Designing an antibody against an LprI family lysozyme inhibitor

The binder, an antibody Fv, covers a largely helical face of a lysozyme inhibitor LprI family protein from Pleomorphomonadaceae, along with neighbouring loops. Structures and outcomes alike are computed, and none has been tested by experiment.

Target sequence: MTVCRRVVFSVLALTMATLSPAAGRAADPSFDCDRPKGEIETLICGDDELAALDVELAKAFAGALARSAANNVQDLRSSQDDWVKARNACRQADDKRGCAIDAYRKRLGEI

Starting design: VH: EVQLVESGGGLVQPGGSLRLSCAASGFTGSFSIMSWVRQAPGKGLEWVASIIPEEGTADYADSVKGRFTISADTSKNTAYLQMNSLRAEDTAVYYCARTHLFHLLIDLWGQGTLVTVSS VL: DIQMTQSPSSLSASVGDRVTITCRASQDINKYLAWYQQKPGKAPKLLIYSTDNLNSGVPSRFSGSGSGTDFTLTISSLQPEDFATYYCQQDNGRLFTFGQGTKVEIK

Backbone model:
Amino acid sequence: MTVCRRVVFSVLALTMATLSPAAGRAADPSFDCDRPKGEIETLICGDDELAALDVELAKAFAGALARSAANNVQDLRSSQDDWVKARNACRQADDKRGCAIDAYRKRLGEI
Amino acid sequence: EVQLVESGGGLVQPGGSLRLSCAASGFTGSFSIMSWVRQAPGKGLEWVASIIPEEGTADYADSVKGRFTISADTSKNTAYLQMNSLRAEDTAVYYCARTHLFHLLIDLWGQGTLVTVSS
Amino acid sequence: DIQMTQSPSSLSASVGDRVTITCRASQDINKYLAWYQQKPGKAPKLLIYSTDNLNSGVPSRFSGSGSGTDFTLTISSLQPEDFATYYCQQDNGRLFTFGQGTKVEIK
């Protein structure tokens, strides 16, 4: 009986915690979260830190694209495509969130 | 649901000017490339200009360099095409288009606005 | 500037036919080629991006192939709703060039 009371309070506390933040809207990622493309995009849409990293990377990529010669952006674009594949491969990791965070931080250091 | 709505088309004499607007609604808060693509009556699609709004970097087709200027106001989610020294060959439907930056593909088109350059 | 040349300029076909449209770039564009469908009085619609990736909601009868300078759009079994004009486009993120279009008409 004591264990049931403790579980009930824990469930209520978790429910209240899950209702608190609207931070996902303030840190919406660079892609449409109504139609996420796969498991990792779904994870990003539900995680404020990942969404903020995605926005930061989108900003850095826009800057890199702007610094590129207009007729020679294929290497930048190809490296970004390869990076997106590597990020999405985090679906195979035991710690998918940690894998994705590391992927974003590594990419931000490269561009 | 992101939508693009063009405006500012109309009839103008050769040598005249027009300013087109492209208002975007439902922005997701990410950087985009905004483009203008035109289609002359009975002809194909021709890219005109693009801008990276947060960077201000603009690129132009050779056929319009020096005459057209693309700009963006990120606070209004609006891109503009200032068209000067208009010629008969500039007569076309002008489409606004968006490339979602992270996906690097045109994923959204406006309905088009008609520009007619005629005496 | 990169030139994009489509072939043929037009074709007539029957429902159920296999249709092939080609696009040639004047220089190597890697895989960064898109295909669009346009019906009269409407804006273009993205079909395929990066050579062979189908856009969401596009029927599986559409496919793309190629690399470098030579690209192909295939419709495996033409349907009545597929009568339209098709455009290829090189898309490098800064500069964009369209092919002249291929009109697919009902025989």
């Amino acid at each position: 009986m004591t264990v049931c009371r403790r579980v009930v309070f824990s469930v209520l506390a978790l429910t209240m915690a899950t209702l608190s933040p609207a931070a996902g809207r303030a840190a919406d990622p660079s892609f449409d979260c109504d139609r996420p493309k796969g498991e990792i995009e779904t994870l990003i849409c539900g995680d404020d830190e990942l969404a903020a990293l995605d926005v930061e990377l989108a900003k850095a990529f826009a800057g890199a694209l702007a610094r590129s010669a207009a007729n020679n952006v294929q290497d930048l674009r190809s490296s970004q495509d390869d990076w997106v594949k590597a990020r999405n491969a985090c679906r195979q990791a035991d710690d998918k969130r940690g894998c994705a965070i590391d992927a974003y931080r590594k990419r931000l250091g490269e561009i | 649901e992101v939508q693009l709505v063009e405006s500012g088309g109309g009839l103008v004499q050769p040598g005249g000017s027009l300013r087109l607007s492209c208002a975007a609604s439902g922005f997701t808060g990410s950087f985009s490339i905004m483009s203008w693509v035109r289609q002359a009556p009975g002809k194909g699609l021709e890219w005109v200009a693009s801008i990276i709004p947060e960077e201000g970097t603009a690129d132009y087709a050779d056929s319009v360099k020096g005459r057209f200027t693309i700009s963006a106001d990120t606070s209004k989610n609006t891109a503009y095409l200032q068209m000067n020294s208009l010629r008969a060959e500039d007569t076309a439907v002008y489409y606004c288009a968006r490339t979602h930056l992270f996906h690097l593909l045109i994923d959204l088109w406006g309905q088009g606005t008609l520009v007619t350059v005629s005496s | 500037d990169i030139q994009m040349t489509q072939s043929p300029s037009s074709l007539s076909a029957s429902v159920g036919d296999r249709v092939t449209i080609t696009c040639r770039a004047s220089q190597d564009i890697n895989k960064y080629l898109a295909w669009y469908q346009q019906k009269p009085g409407k804006a273009p619609k993205l079909l395929i991006y990066s050579t062979d990736n189908l856009n969401s909601g596009v029927p599986s009868r559409f496919s793309g192939s190629g690399s470098g300078t030579d690209f192909t759009l295939t419709i495996s079994s033409l349907q009545p709703e597929d009568f339209a004009t098709y455009y290829c486009q090189q898309d490098n993120g800064r500069l964009f060039t369209f092919g002249q279009g291929t009109k697919v008409e009902i025989k």

Numbering runs sequentially along each chain. Each step modifies the best design so far and is compared with it, and changes carry forward only where stated. Because changes arrive together, explanations are inferences.

1. What follows from heavy-chain T57N in CDR-H2, with L101V and H103Q in CDR-H3? Prediction: The design scores about the same. N57 adds a hydrogen bond to the backbone of target A66, while V101 trades target F61 and A62 for S30. The light chain loses hydrogen bonds, so gains and losses may cancel.

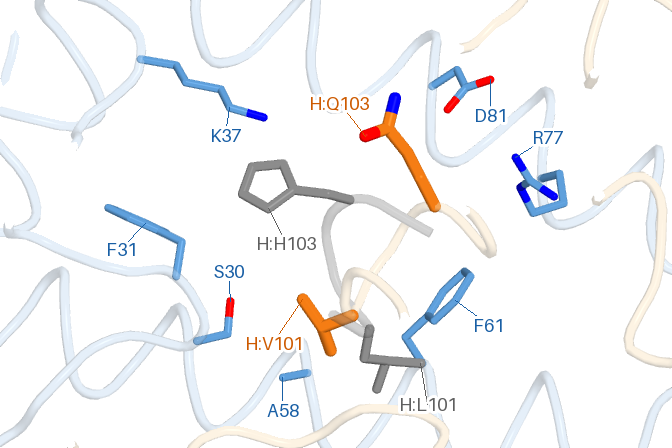
Heavy-chain L101V and H103Q near target A58, F61 and R77, with old side chains gray, new ones orange and target residues blue. Throughout, dashed lines are the polar contacts of just the one model drawn; the text goes by what most predictions agree on, which may be fewer bonds.

2. How do heavy-chain F31Y (CDR-H1), I52V (CDR-H2) and H100R (CDR-H3) fare? Prediction: The design is predicted to bind more tightly, and all three carry forward. Y31 adds target A62, though V52 loosens contact. Where histidine only grazed the target, R100 meets target F31 and forms a salt bridge with E41, perhaps outweighing repulsion from nearby K37.

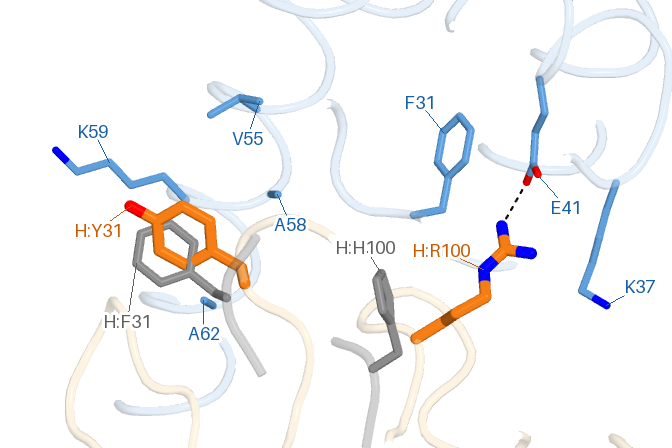
Heavy-chain F31Y and H100R with target F31, K37, E41 and A62.

3. What about heavy-chain L101W with light-chain S50H in CDR-L2? Prediction: The result scores far below the best design so far. W101 loses leucine's contact with target F61, the salt bridge to target E41 disappears, and H50 stays peripheral. Tryptophan may be too bulky for this spot on the helix.

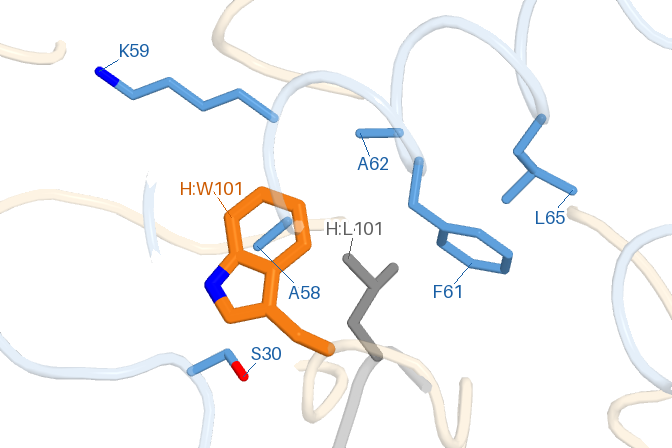
Heavy-chain L101W with target S30, A58, F61 and A62.

4. What happens with heavy-chain Y31P and D107A (CDR-H3), plus light-chain N92R (CDR-L3)? Prediction: The predicted effect is negative. P31 gives up target A62, and A107 sheds a faint contact with target K37. R92 exchanges a hydrogen bond to target Q74 for one to the N71 backbone. Losing the aromatic ring may contribute.

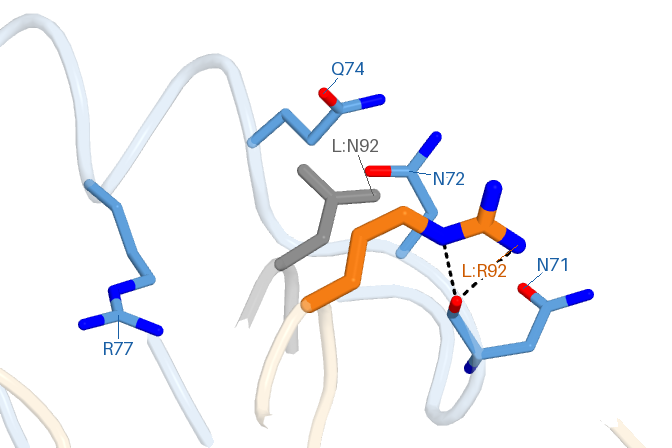
Light-chain N92R with target N71, N72 and Q74.

5. How do heavy-chain T28H and S30L in CDR-H1 work with light-chain N30T in CDR-L1? Prediction: The design is predicted to bind more weakly. H28 reaches target A26, but L30 loses serine's hydrogen bonds to the backbone of target D28 and P29, and the binder repositions. Light-chain T30 remains marginal. A small polar side chain may suit this loop contact.

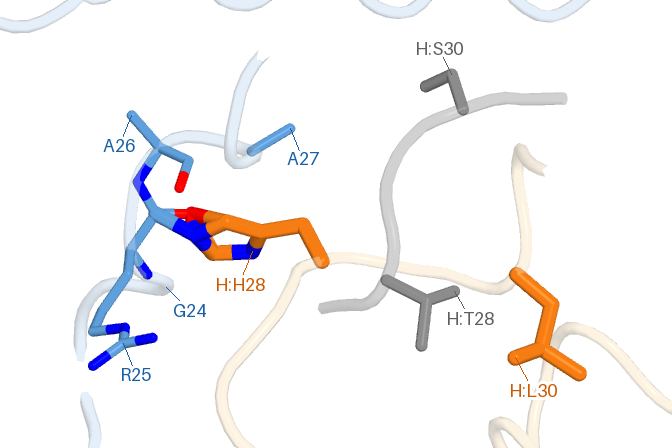
Heavy-chain S30L and T28H near target R25, A26 and A27, with the old binder laid onto the new pose.

6. What comes of heavy-chain T57S and L101F with light-chain I29G in CDR-L1? Prediction: This is a poorer predicted binder. F101 adds target L65, but S57 lets go of target A66, and the binder moves, losing the salt bridge to target E41. G29 hardly engages, though glycine could loosen its loop.

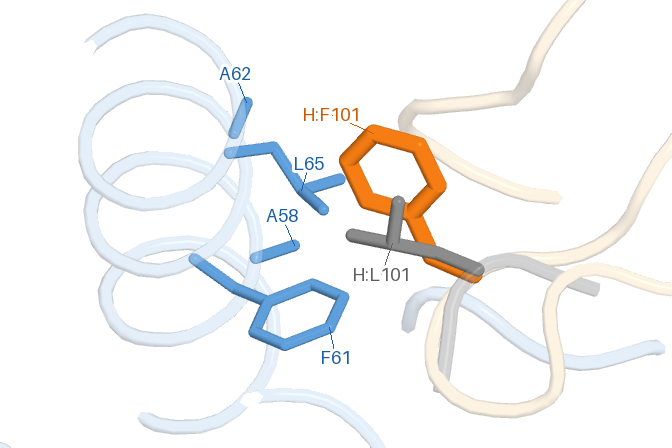
Heavy-chain L101F with target A58, F61, A62 and L65.

7. What do heavy-chain E55F in CDR-H2 and L101V do together? Prediction: The pair scores above the best design so far and carries forward. F55 extends glutamate's contact with target A62 to G63 and A66, whose tiny side chains plausibly leave room for a flat ring. As the binder resettles, V101 keeps target A58, F61 and A62 and adds L65. Valine was also in step 1, but its own share remains unknown.

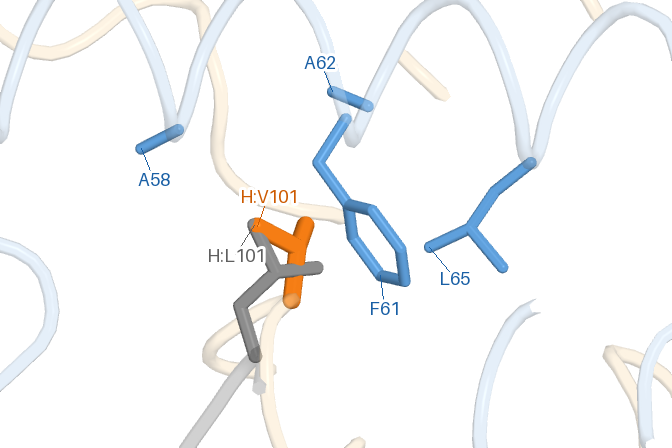
Heavy-chain L101V with target A58, F61, A62 and L65.

8. How does heavy-chain H103T fare with light-chain D91N and G93T in CDR-L3? Prediction: The design is a better predicted binder, and all three are kept. T103 and N91 preserve backbone hydrogen bonds to target R77, although the salt bridge from D91 goes. T93 rests against target N71, a new contact that may help but does not fully explain the gain.

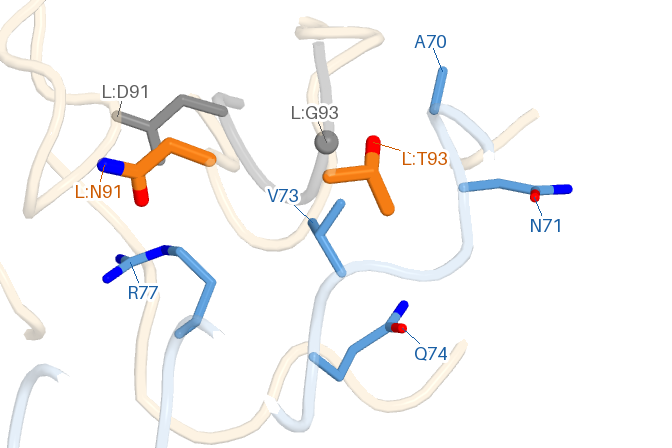
Light-chain G93T and D91N with target N71 and R77.

9. What follows from heavy-chain A58T (CDR-H2) and T99V (CDR-H3) with light-chain N92Y? Prediction: Predicted binding is essentially unchanged. Neither heavy-chain position engages the target before or after. Y92 leans on target Q74, which asparagine only brushed, with no evident benefit.

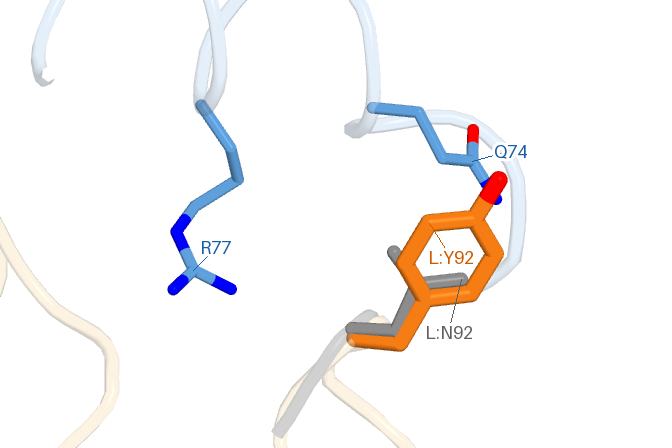
Light-chain N92Y with target Q74 and R77.

10. What about heavy-chain E54Q in CDR-H2 and F102W in CDR-H3? Prediction: The design is predicted to bind worse. Neutral Q54 forfeits the salt bridge with target K59. W102 reaches target W83 and V84 but leaves S30. Either the lost charge or the larger ring could be responsible.

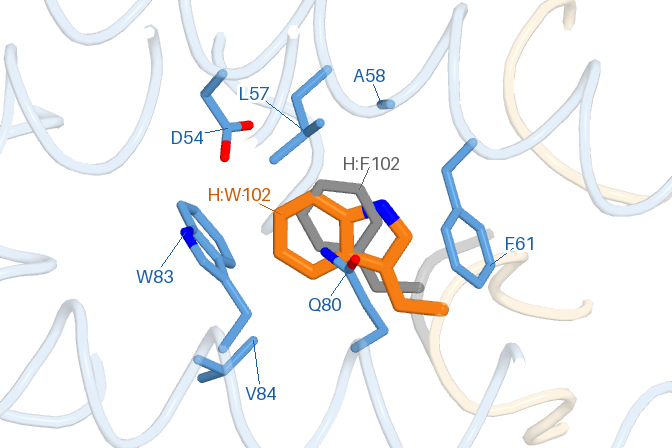
Heavy-chain F102W with target L57, F61, W83 and V84.

11. What happens with heavy-chain V52W and R100M, plus light-chain L95V in CDR-L3? Prediction: The predicted effect is strongly negative. W52 adds target L65, but M100 loses arginine's contact with target F31 and its hydrogen bond to the S30 backbone, which methionine's side chain cannot donate. The shorter V95 withdraws from target A70.

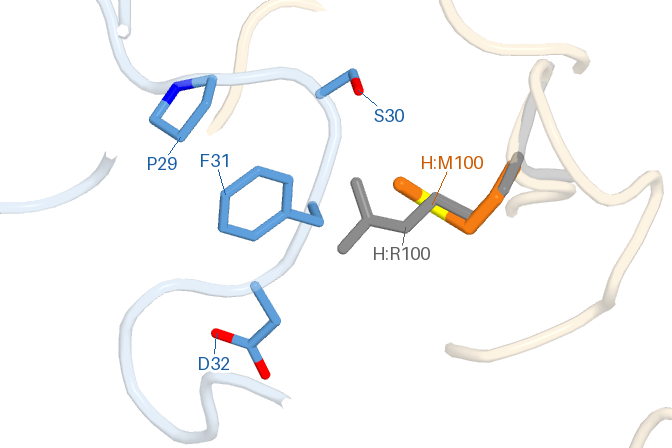
Heavy-chain R100M with target S30 and F31.

12. How does heavy-chain F27N (CDR-H1) combine with light-chain Y49I (framework) and S56I (CDR-L2)? Prediction: It scores below the best design so far. N27 and I49 still just skim target D28 and K37, respectively, and I56 retains target R35. Heavy-chain V52 loses target A62, but the contacts otherwise explain little.

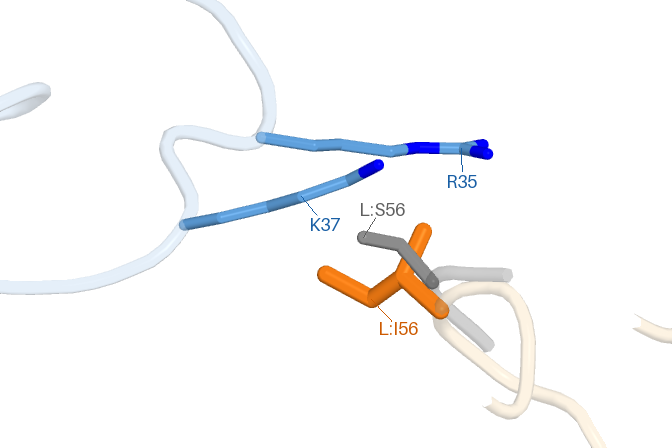
Light-chain S56I with target R35 and K37.

13. What comes of heavy-chain V101I with light-chain N55L (CDR-L2) and T93E? Prediction: The design is predicted to bind more weakly. I101 swaps target F61 for L65, and heavy-chain Y31 loses target A58, so even one extra carbon may disturb the fit. Light-chain L55 stays clear, while E93 keeps target N71.

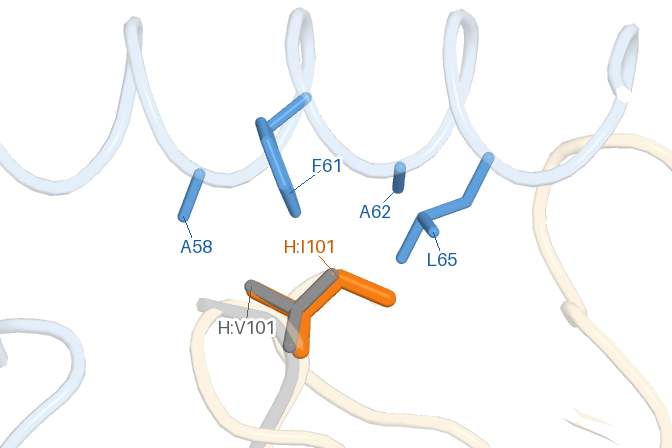
Heavy-chain V101I with target A58, F61 and L65.

14. What do heavy-chain S30H and F102V do? Prediction: They give a much poorer predicted binder. H30 loses serine's contact with target D28. V102 retains target F61 and Q80 but no longer reaches S30, L57 or A58, probably underfilling the largely hydrophobic space the ring occupied.

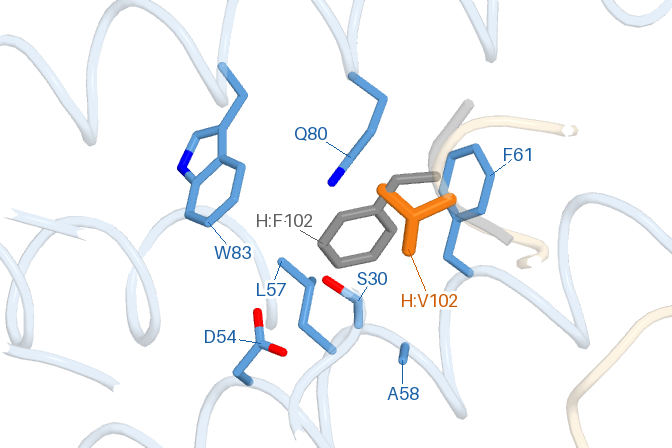
Heavy-chain F102V with target L57, A58, F61 and Q80.

15. How do heavy-chain Y31R and F55Y fare with light-chain R94N in CDR-L3? Prediction: The design is predicted to bind worse. R31 leaves target A58 and A62 for V55, and Y55 gains a hydrogen bond to the backbone of target K59 but loses A66. N94 drops the backbone bonds to target L65, S68 and A70, perhaps because it lacks arginine's reach.

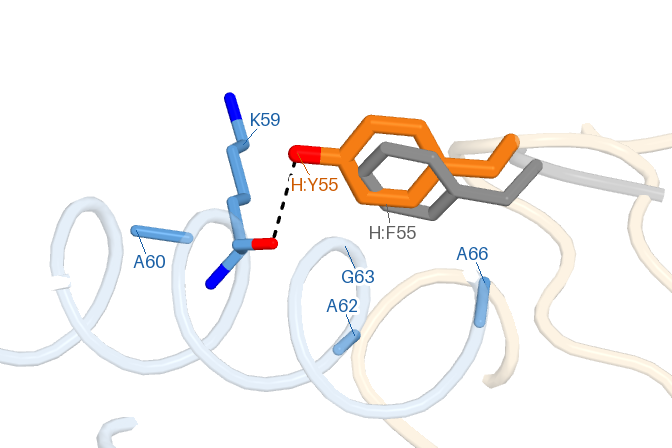
Heavy-chain F55Y with target K59, A62, G63 and A66.

16. What about heavy-chain R100N and light-chain R94W? Prediction: The predicted effect is negative. N100 still hydrogen-bonds to target S30 but loses F31. W94 lies against target A70 without arginine's hydrogen bonds, suggesting that bulk cannot replace donors where the target helix ends and exposes its carbonyls.

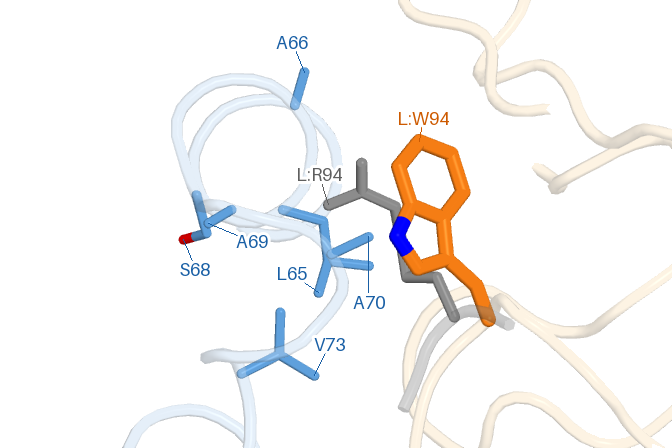
Light-chain R94W with target L65, S68 and A70.

17. What follows from heavy-chain S30V with F102L and L104W in CDR-H3? Prediction: The design scores far below the best design so far. V30 loses target D28, and L102 loses target S30 and L57. W104 spreads from target R77 to L65 and V73, apparently without compensating. As in step 14, positions 30 and 102 change together, so their effects cannot be separated.

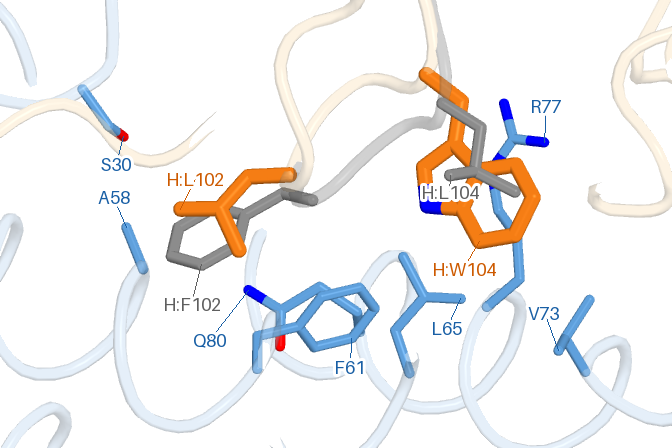
Heavy-chain F102L and L104W with target F61, L65, V73 and R77.

The overall best design comes from step 8 and is predicted to bind far better than the start, with a confidently modelled interface. It carries heavy-chain F31Y, I52V, E55F, H100R, L101V and H103T, and light-chain D91N and G93T.

Final design: VH: EVQLVESGGGLVQPGGSLRLSCAASGFTGSYSIMSWVRQAPGKGLEWVASIVPEFGTADYADSVKGRFTISADTSKNTAYLQMNSLRAEDTAVYYCARTRVFTLLIDLWGQGTLVTVSS VL: DIQMTQSPSSLSASVGDRVTITCRASQDINKYLAWYQQKPGKAPKLLIYSTDNLNSGVPSRFSGSGSGTDFTLTISSLQPEDFATYYCQQNNTRLFTFGQGTKVEIK

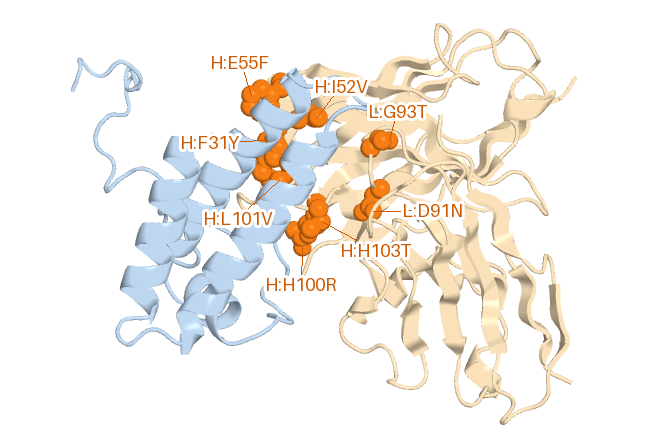
The final complex, with the target pale blue, the binder pale orange and side chains that differ from the start as orange spheres.

The predictions favor well-fitted, mostly hydrophobic heavy-chain side chains along the target helix from L57 to A66: tyrosine at 31, phenylalanine at 55 and 102, and compact valine at 52 and 101. Around them, they favor heavy-chain S30 and R100 against the target's D28 to F31 loop, heavy-chain E54 opposite target K59, and light-chain R94 bonding to the backbone of target L65 and S68. Target R77 is held by backbone hydrogen bonds from heavy-chain T103 and light-chain N91, while light-chain K31 and Y32 pair with target D81.

The predictions, all from combined changes, argue against enlarging heavy-chain S30 or V101, replacing heavy-chain F102, or giving up either arginine. Extra contacts from a bigger side chain do not reliably improve predicted binding.